# Recognition of a bacterial tRNA-specific adenosine deaminase by a minibinder

Target, a bacterial tRNA-specific adenosine deaminase: MNKFMQAALKEAQLAQEQGEVPVGAAVFQDGKLIAAAHNLTEQTGDPTAHAELLAIKAALAKLGAKNLMGCELFVTLEPCAMCTGAIHLCKLNRVYFGAYDAKSGACGGSVDLPVSGCFDYKTEVYGSIDEPQCEAILKEFFKDIRKGGKHGAKL

Starting binder, 63 residues: QPRRPSMFSYGPDREFMVRAIRLLQENPGLSDDELVRLLMRNMGMTEYEARRFLDAFNFVYRR

Predicted complex (target, then binder):
């Protein structure tokens, strides 16, 4: 498992421990970690509090910058339409994602916004990066929800 | 005729991504130029597409 996706997976694990959908994201500049975040939609009551958006906002603040040109984003799950838009608006060089999202993924799972021509900036998009590990934490989370309904104090 | 993913977005085609990553991982001793030719021949990429893909892969896995 590469160090970049490992940082995103560490955030996904923190989200899992907090009862959030276990999605993590990390922004790098020249191979150096700038910011990392995880899904916080349940804790904040904010449906836009996605790992990617939180990581992007934190990276912009850390760098004191108006864009993320030259940066790479790693995220454990395929970005949705909102986050795909944010990625392109911020001019990220590349986004690498692990698991595919057939329901809400906008980088090929449900729709493919990057290839639609709707964005002026051309962020490179690569899926299947450490996919087995990224899928495993999601499968574990949804398996625990089902068991928690029969055994659980933590649901 | 087989349809390739659009340049710089391989997300829609999980099987394409898996095949391309496996091809590179199974040939760790080849030079970058040899890997580019391998991608062009086996995945139907242009030279430009193959060099971008290899750069992205090497960022993550080899360097």

The site spanned target strands bearing Phe74, Arg94, Tyr96 and Tyr126, neighbouring loops, and helical residues such as Glu131. The binder met it with an N-terminal loop, helix 1 and helix 3. All structures and effects described here were predicted by a structural model and, though plausible, were not verified by experiment.

## The N-terminal loop and helix 3

Round 1 combined G11N and F53Y. In the binder's loop, Gly11 made a backbone hydrogen bond to target Tyr100, while Phe53 in helix 3 rested on target Tyr126. In essence, the pair pushed predicted binding downward, and the starting design remained the current lead. Tyr53 kept the ring contact, but Asn11 found no lasting partner, and binder Met17 left target Gly127. The lost hydrogen bond may have mattered, although neither mutation was tried alone.

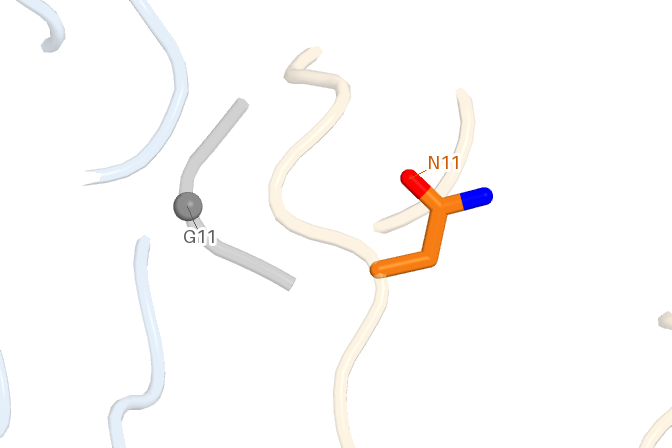
G11N, with the old binder laid onto the new pose, old in gray and new in orange; target residues, blue in other close-ups, are too distant to be drawn. Only one of the repeated predictions is pictured each time, with dashes for its possible hydrogen bonds; the description keeps to bonds found in a majority of the models.

Round 2 made F8Y in the loop, where Phe8 lay against target Glu124. Between this variant and the current lead, predicted binding was a tie, and the mutation was not kept. Tyr8 instead touched target Lys122 and formed a backbone hydrogen bond with target Val125, apparently an even exchange.

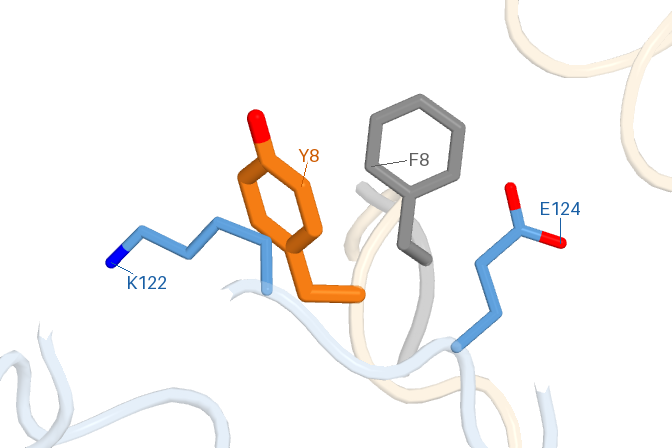
F8Y with target Lys122 and Glu124.

Round 3 introduced F59P in helix 3, where Phe59 nestled among the target's Phe4, Glu72, Phe74 and Tyr96. With F59P, the binder was predicted to grip the target far worse, and Phe59 stayed. The variant could not be placed reliably. Proline removes the aromatic ring and lacks the amide hydrogen that a helix uses, so both packing and fold may have suffered.

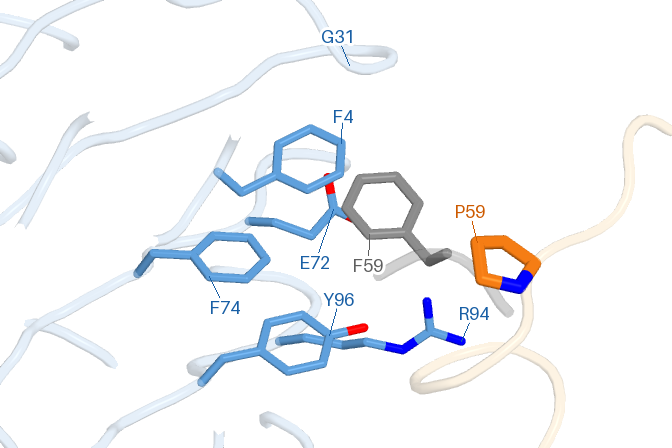
F59P laid onto the earlier pose, near target Phe4, Glu72, Phe74 and Tyr96.

Round 4 tested P12I in the loop, where Pro12 touched target Gly108 and Asp112. Thus modified, the binder held steady in computed affinity, and the current lead was unchanged. Ile12 kept both partners and also reached target Cys107 and Pro114, so wider nonpolar contact alone seemed to offer little.

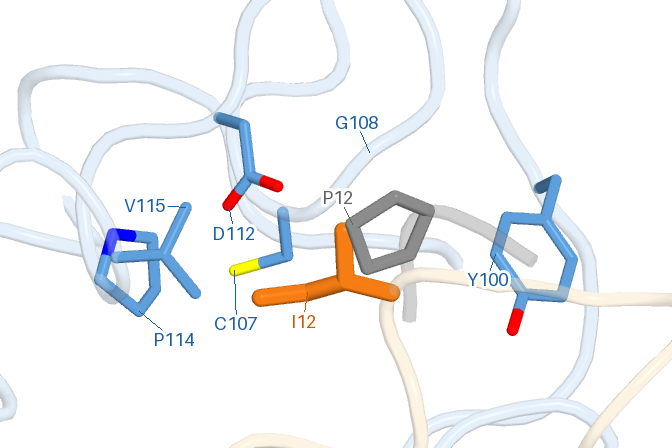
P12I with target Cys107, Gly108, Asp112 and Pro114.

Round 5 made A56Y in helix 3. Ala56 sat against target Arg94, Tyr96 and Tyr126, its backbone hydrogen-bonded to Tyr96. The mutation was predicted to render the binder far less potent at binding, and was dropped. No trustworthy binding arrangement emerged, probably because a space suited to a methyl group could not hold a phenol ring.

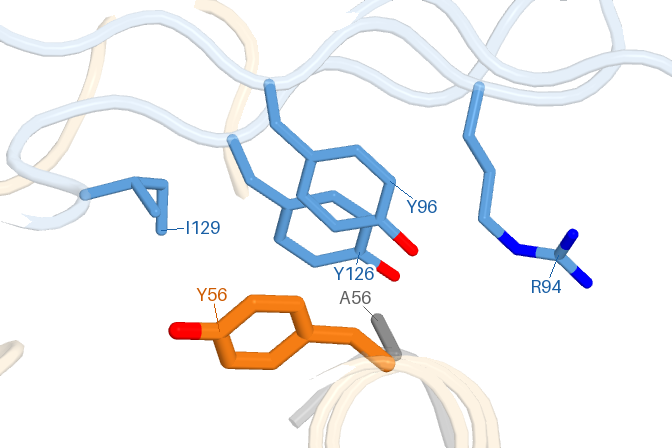
A56Y with target Arg94, Tyr96 and Tyr126.

Round 6 brought S9N to the loop, where Ser9 only grazed target Asp112, Val115 and Val125. The modelled interface was plausibly as stable as before, and Ser9 was retained. Asn9 brushed Val115 alone, while binder Phe8 gained target Lys122 and binder Ile21 lost target Ser128. A side chain so loosely engaged presumably contributed little in either form.

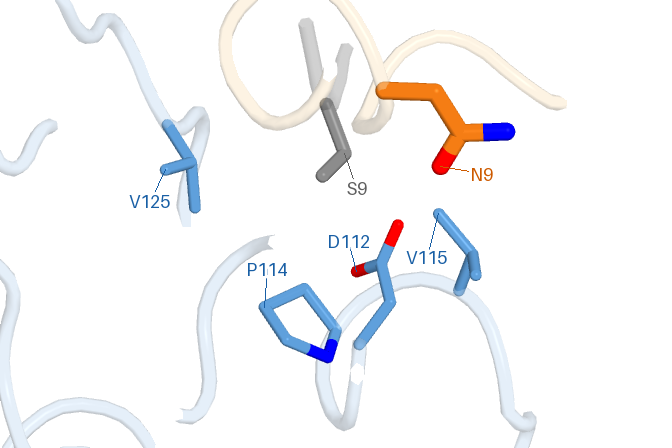
S9N with target Asp112, Val115 and Val125.

Round 7 tried P12H, again replacing the loop proline that lay on target Gly108 and Asp112. This pushed predicted binding upward, and the variant became the current lead. His12 contacted target Cys107, Asp112, Pro114 and Val125 and hydrogen-bonded to Asp112. Binder Phe8 also gained target Lys122, and binder Gly11 bonded backbone to backbone with target Gly127. Since isoleucine had broadened the packing without benefit, histidine's ability to donate a hydrogen bond to a carboxylate was a likely difference.

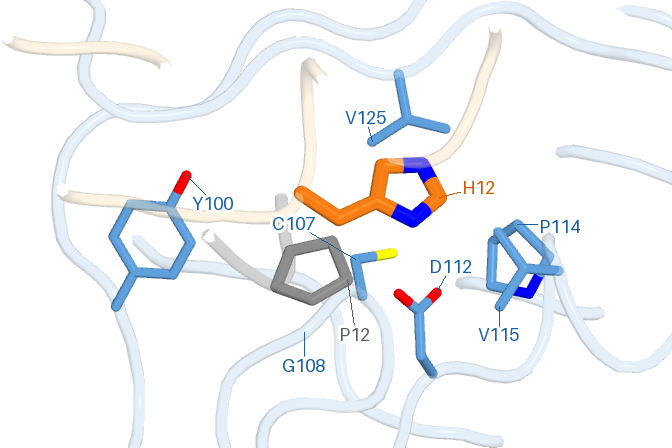
P12H with target Cys107, Asp112, Pro114 and Val125.

Round 8 made V60F in helix 3, where Val60 met target Asn2, Phe74 and Tyr96. In predicted binding, the advantage went to the current lead. Phe60 kept those partners and added target Ile129, but binder Tyr61 lost its hydrogen bond to the backbone of target Asp130, and binder Phe8 left target Lys122 and Glu124. The larger ring may have shifted the binder's seating.

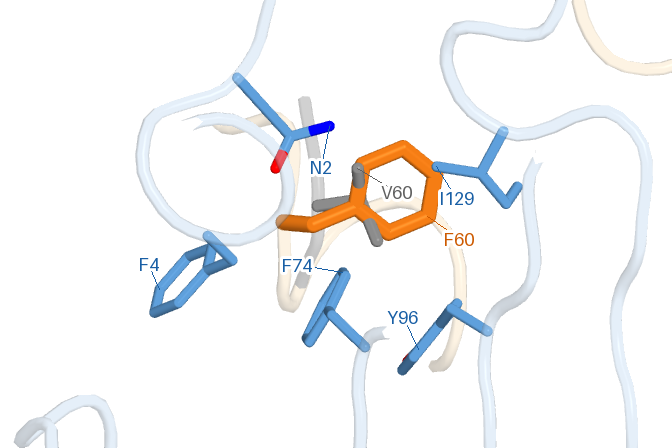
V60F with target Asn2, Phe74, Tyr96 and Ile129.

Round 9 paired R52D with F59P in helix 3. Arg52 formed a salt bridge with target Glu124 and lay near the like charge of target Arg94, while Phe59 occupied the target's aromatic patch. With both mutations, the binder was expected to grip far worse, and neither was kept. Its position on the target was uncertain. F59P alone had been similarly damaging, so the effect of R52D could not be judged.

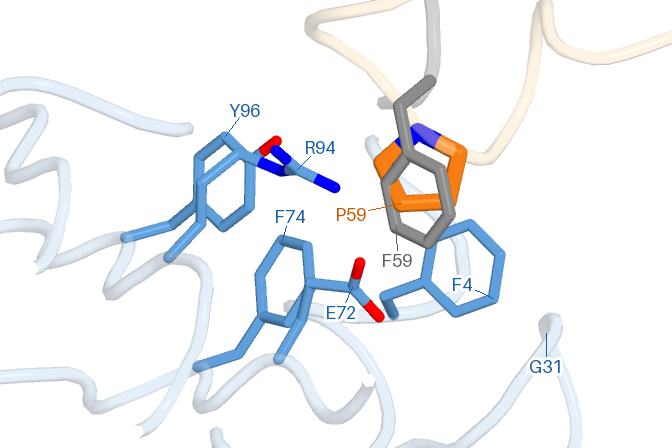
F59P with target Phe4, Glu72, Phe74 and Tyr96.

Round 10 tested A56E at the helix 3 alanine beside target Arg94, Tyr96 and Tyr126. Computed affinity fell sharply with this modification, and Ala56 stayed. Glu56 made a salt bridge to Arg94, hydrogen-bonded to Tyr96 and touched Tyr126, but approached the negative charge of target Glu124. Binder Asp55 lost its own bridge to Arg94, and binder Phe53 and Met17 lost target Tyr126 and Gly127, respectively. Taken with A56Y, this suggested a size limit, perhaps compounded here by repulsion.

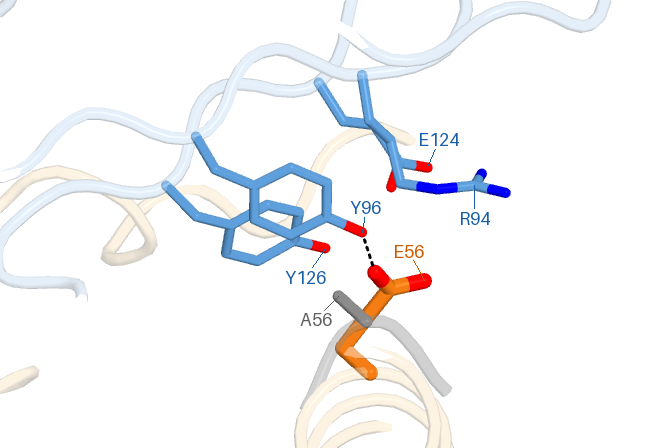
A56E with target Arg94, Tyr96, Glu124 and Tyr126.

## The N-terminal tip

Round 11 made P2A at a binder proline with no persistent target contact. The mutation was predicted to leave the binder about equally potent at binding, and was not adopted. Ala2 was likewise unengaged. At the far end, binder Arg63 came against target Phe4 and near the like charge of target Lys3, without evident net effect.

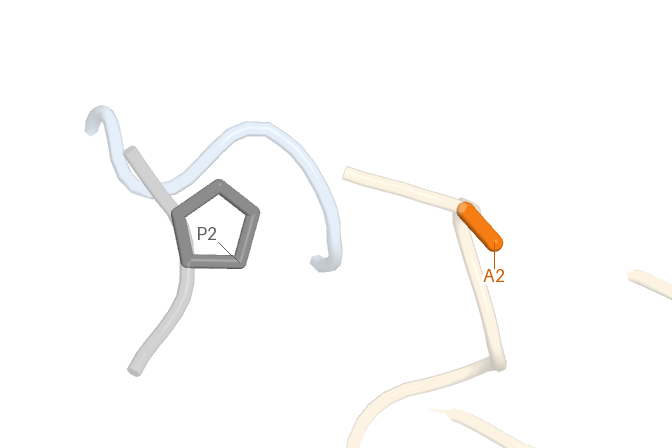
P2A, with the old binder laid onto the new pose and no target residue near enough to draw.

Round 12 introduced Q1R at the binder's first residue, which had no regular partner. The modelled interface was plausibly just as stable, and the current lead stood. Arg1 also stayed free, which probably explained the tie. Further along the loop, Tyr10 gained target Tyr126, His12 traded target Cys107 and Val125 for Gly108, and Gly11 lost its bond to target Gly127.

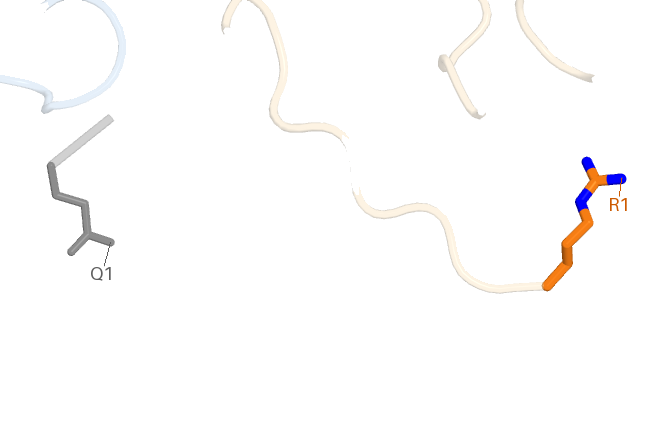
Q1R, with the old binder laid onto the new pose and no target residue within drawing range.

Round 13 replaced the same unengaged glutamine through Q1M. Predicted binding moved essentially nowhere, and Gln1 remained. Met1 did not settle on the target. Binder Phe8 gained a backbone bond to target Val125, while binder Gly11 and His12 lost the same contacts as in round 12. Neither charge nor hydrophobicity seemed to matter at this tip.

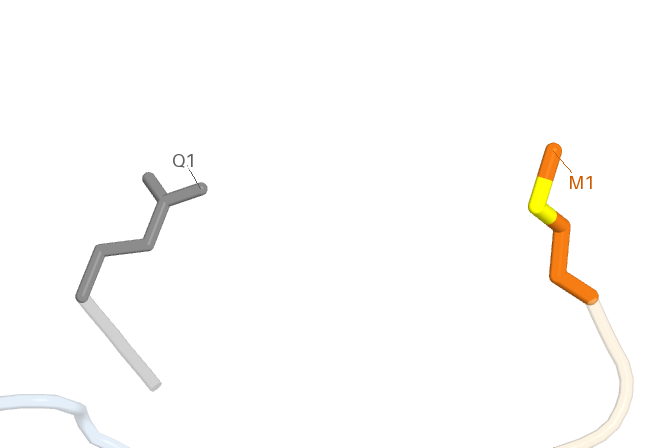
Q1M, with the old binder laid onto the new pose and no target residue close enough to show.

## Helix 1 and the surrounding interface

Round 14 made V18Q in helix 1, where Val18 only skimmed target Ser128 and Glu131. In predicted binding, the advantage went to the variant, which became the current lead. Gln18 hydrogen-bonded to Glu131, and binder Arg14 gained a salt bridge with target Glu135. A longer, polar side chain probably suited this acidic surface better than valine did.

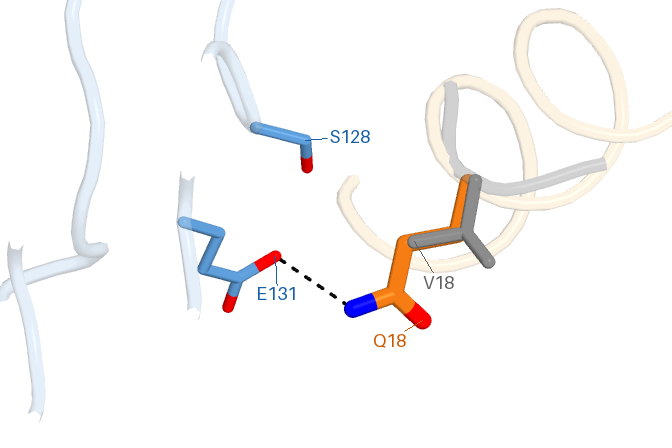
V18Q with target Ser128 and Glu131.

Round 15 tested M17I in helix 1, where Met17 lay across target Tyr126 and Gly127. With M17I, the binder was predicted to grip about the same, and methionine was retained. Ile17 kept only Gly127, while binder His12 gained backbone-mediated hydrogen bonds with target Asp112 and Val125, possibly offsetting the loss.

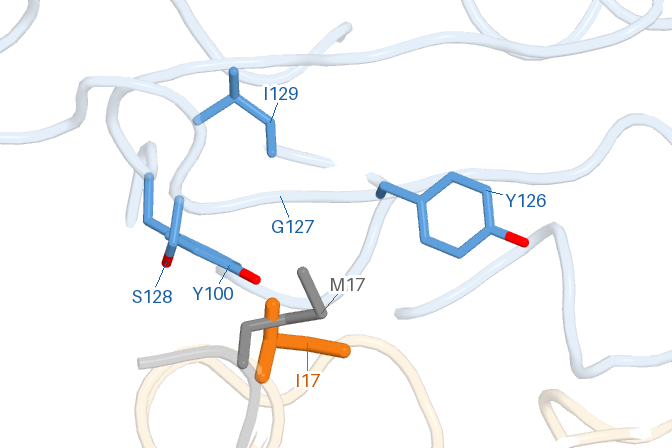
M17I with target Tyr126 and Gly127.

Round 16 made F59L at the helix 3 ring that touched target Phe4, Glu72, Phe74 and Tyr96. So modified, the binder fell steeply in computed affinity, and the mutation was discarded. Leu59 kept these partners except Phe74. Because leucine is comfortable in helices, the result suggested that the aromatic ring itself mattered, beyond any backbone damage from proline.

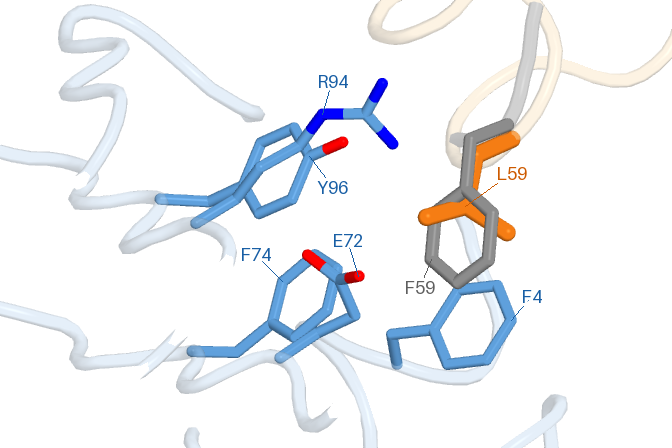
F59L with target Phe4, Glu72, Phe74 and Tyr96.

Round 17 introduced R14W in helix 1. Arg14 leaned on target Tyr100 and Glu131 and formed salt bridges with target Glu131 and Glu135. The mutation was expected to render the binder far less potent at binding, and Arg14 stayed. Trp14 retained only Tyr100. A neutral ring presumably could not replace a positive charge beside the glutamates.

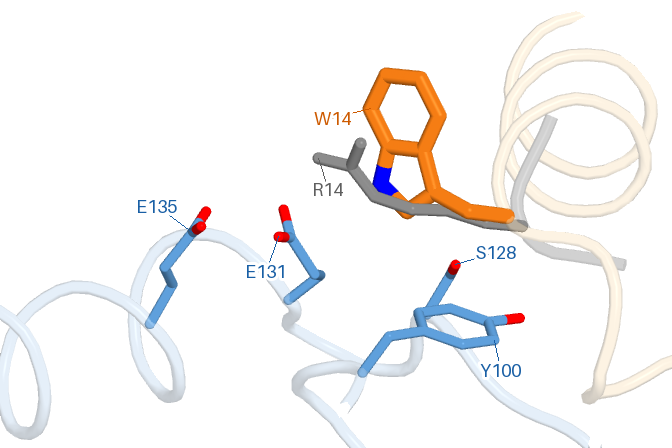
R14W with target Tyr100, Glu131 and Glu135.

Round 18 combined F8Y in the loop with Y48E in helix 3. Phe8 touched target Glu124, whereas Tyr48 had no stable partner. The modelled interface was plausibly more stable afterwards, and both mutations entered the current lead. Tyr8 lay on target Pro114 and Val115, and Glu48 remained unengaged. Binder Met7 reached target Lys122, and binder His12 and Arg52 gained backbone hydrogen bonds to target Asp112 and Tyr126, respectively. The salt bridges of binder Arg52 and Asp55 disappeared, as did the contact of binder Met17 with Tyr126. F8Y had been neutral in the starting design and Y48E was never tried alone, so the gain could not be assigned to either.

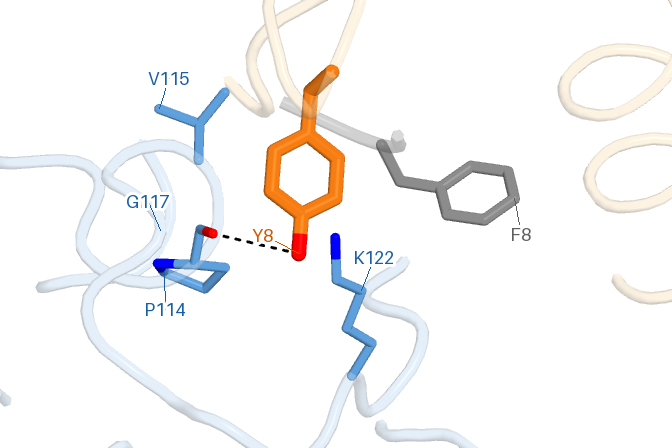
F8Y with target Pro114, Val115 and Lys122, the old binder laid onto the new pose.

Round 19 made M17V in helix 1, where Met17 now rested on target Gly127 alone. This pushed predicted binding downward, and the mutation was not kept. Val17 scarcely reached target Tyr100, Gly127 and Ser128. Binder Gln18 gained a hydrogen bond to target Ser128, and binder Asp55 regained its bridge to target Arg94, but the loop lost its packing on target Lys122 and Pro114 and its backbone bond to Asp112. As isoleucine had been tolerated in an earlier lead, valine may simply have been too small.

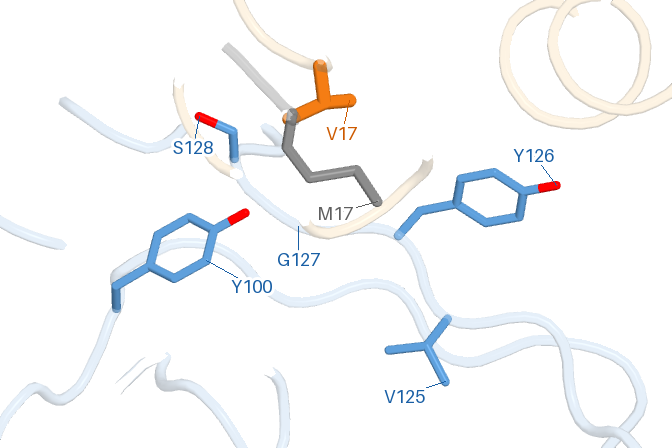
M17V with target Tyr100, Gly127 and Ser128.

## The whole interface

The best design came from round 18. It carried F8Y, P12H, V18Q and Y48E and was predicted to bind far better than the starting binder, through a confidently modelled interface.

Final binder: QPRRPSMYSYGHDREFMQRAIRLLQENPGLSDDELVRLLMRNMGMTEEEARRFLDAFNFVYRR

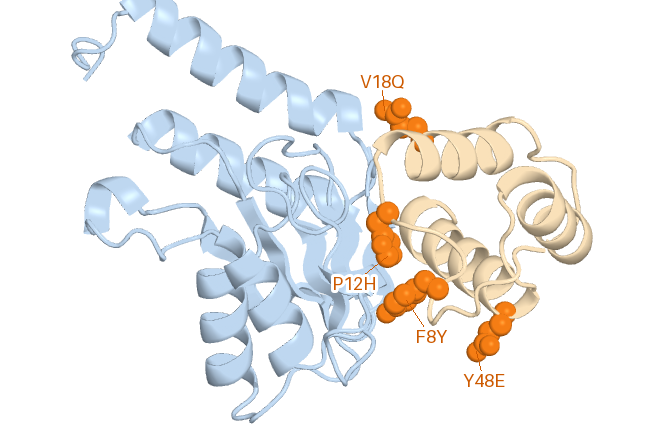
The final complex, with the target pale blue, the binder pale orange and the side chains that differ from the start as orange spheres.

On the binder's helix 3, the predictions favored a close fit to the target's strands: a small alanine at 56, an aromatic phenylalanine at 59 and a compact valine at 60. On helix 1, they favored a positive Arg14 and a hydrogen-bonding Gln18 facing the target's acidic patch around Glu131, with methionine or isoleucine at 17 to reach target Gly127. In the loop, they favored a histidine at 12 able to bond with target Asp112. Binder Tyr8 and Glu48 were supported only as a pair, while the substitutions at positions 1, 2 and 9 made little difference.

The predictions disfavored bulky or acidic side chains at binder position 56, loss of the ring at 59, a large ring at 60, tryptophan in place of the charge at 14, valine at 17, and G11N combined with F53Y. Added contacts were a poor guide on their own, since a new one often came at the expense of others.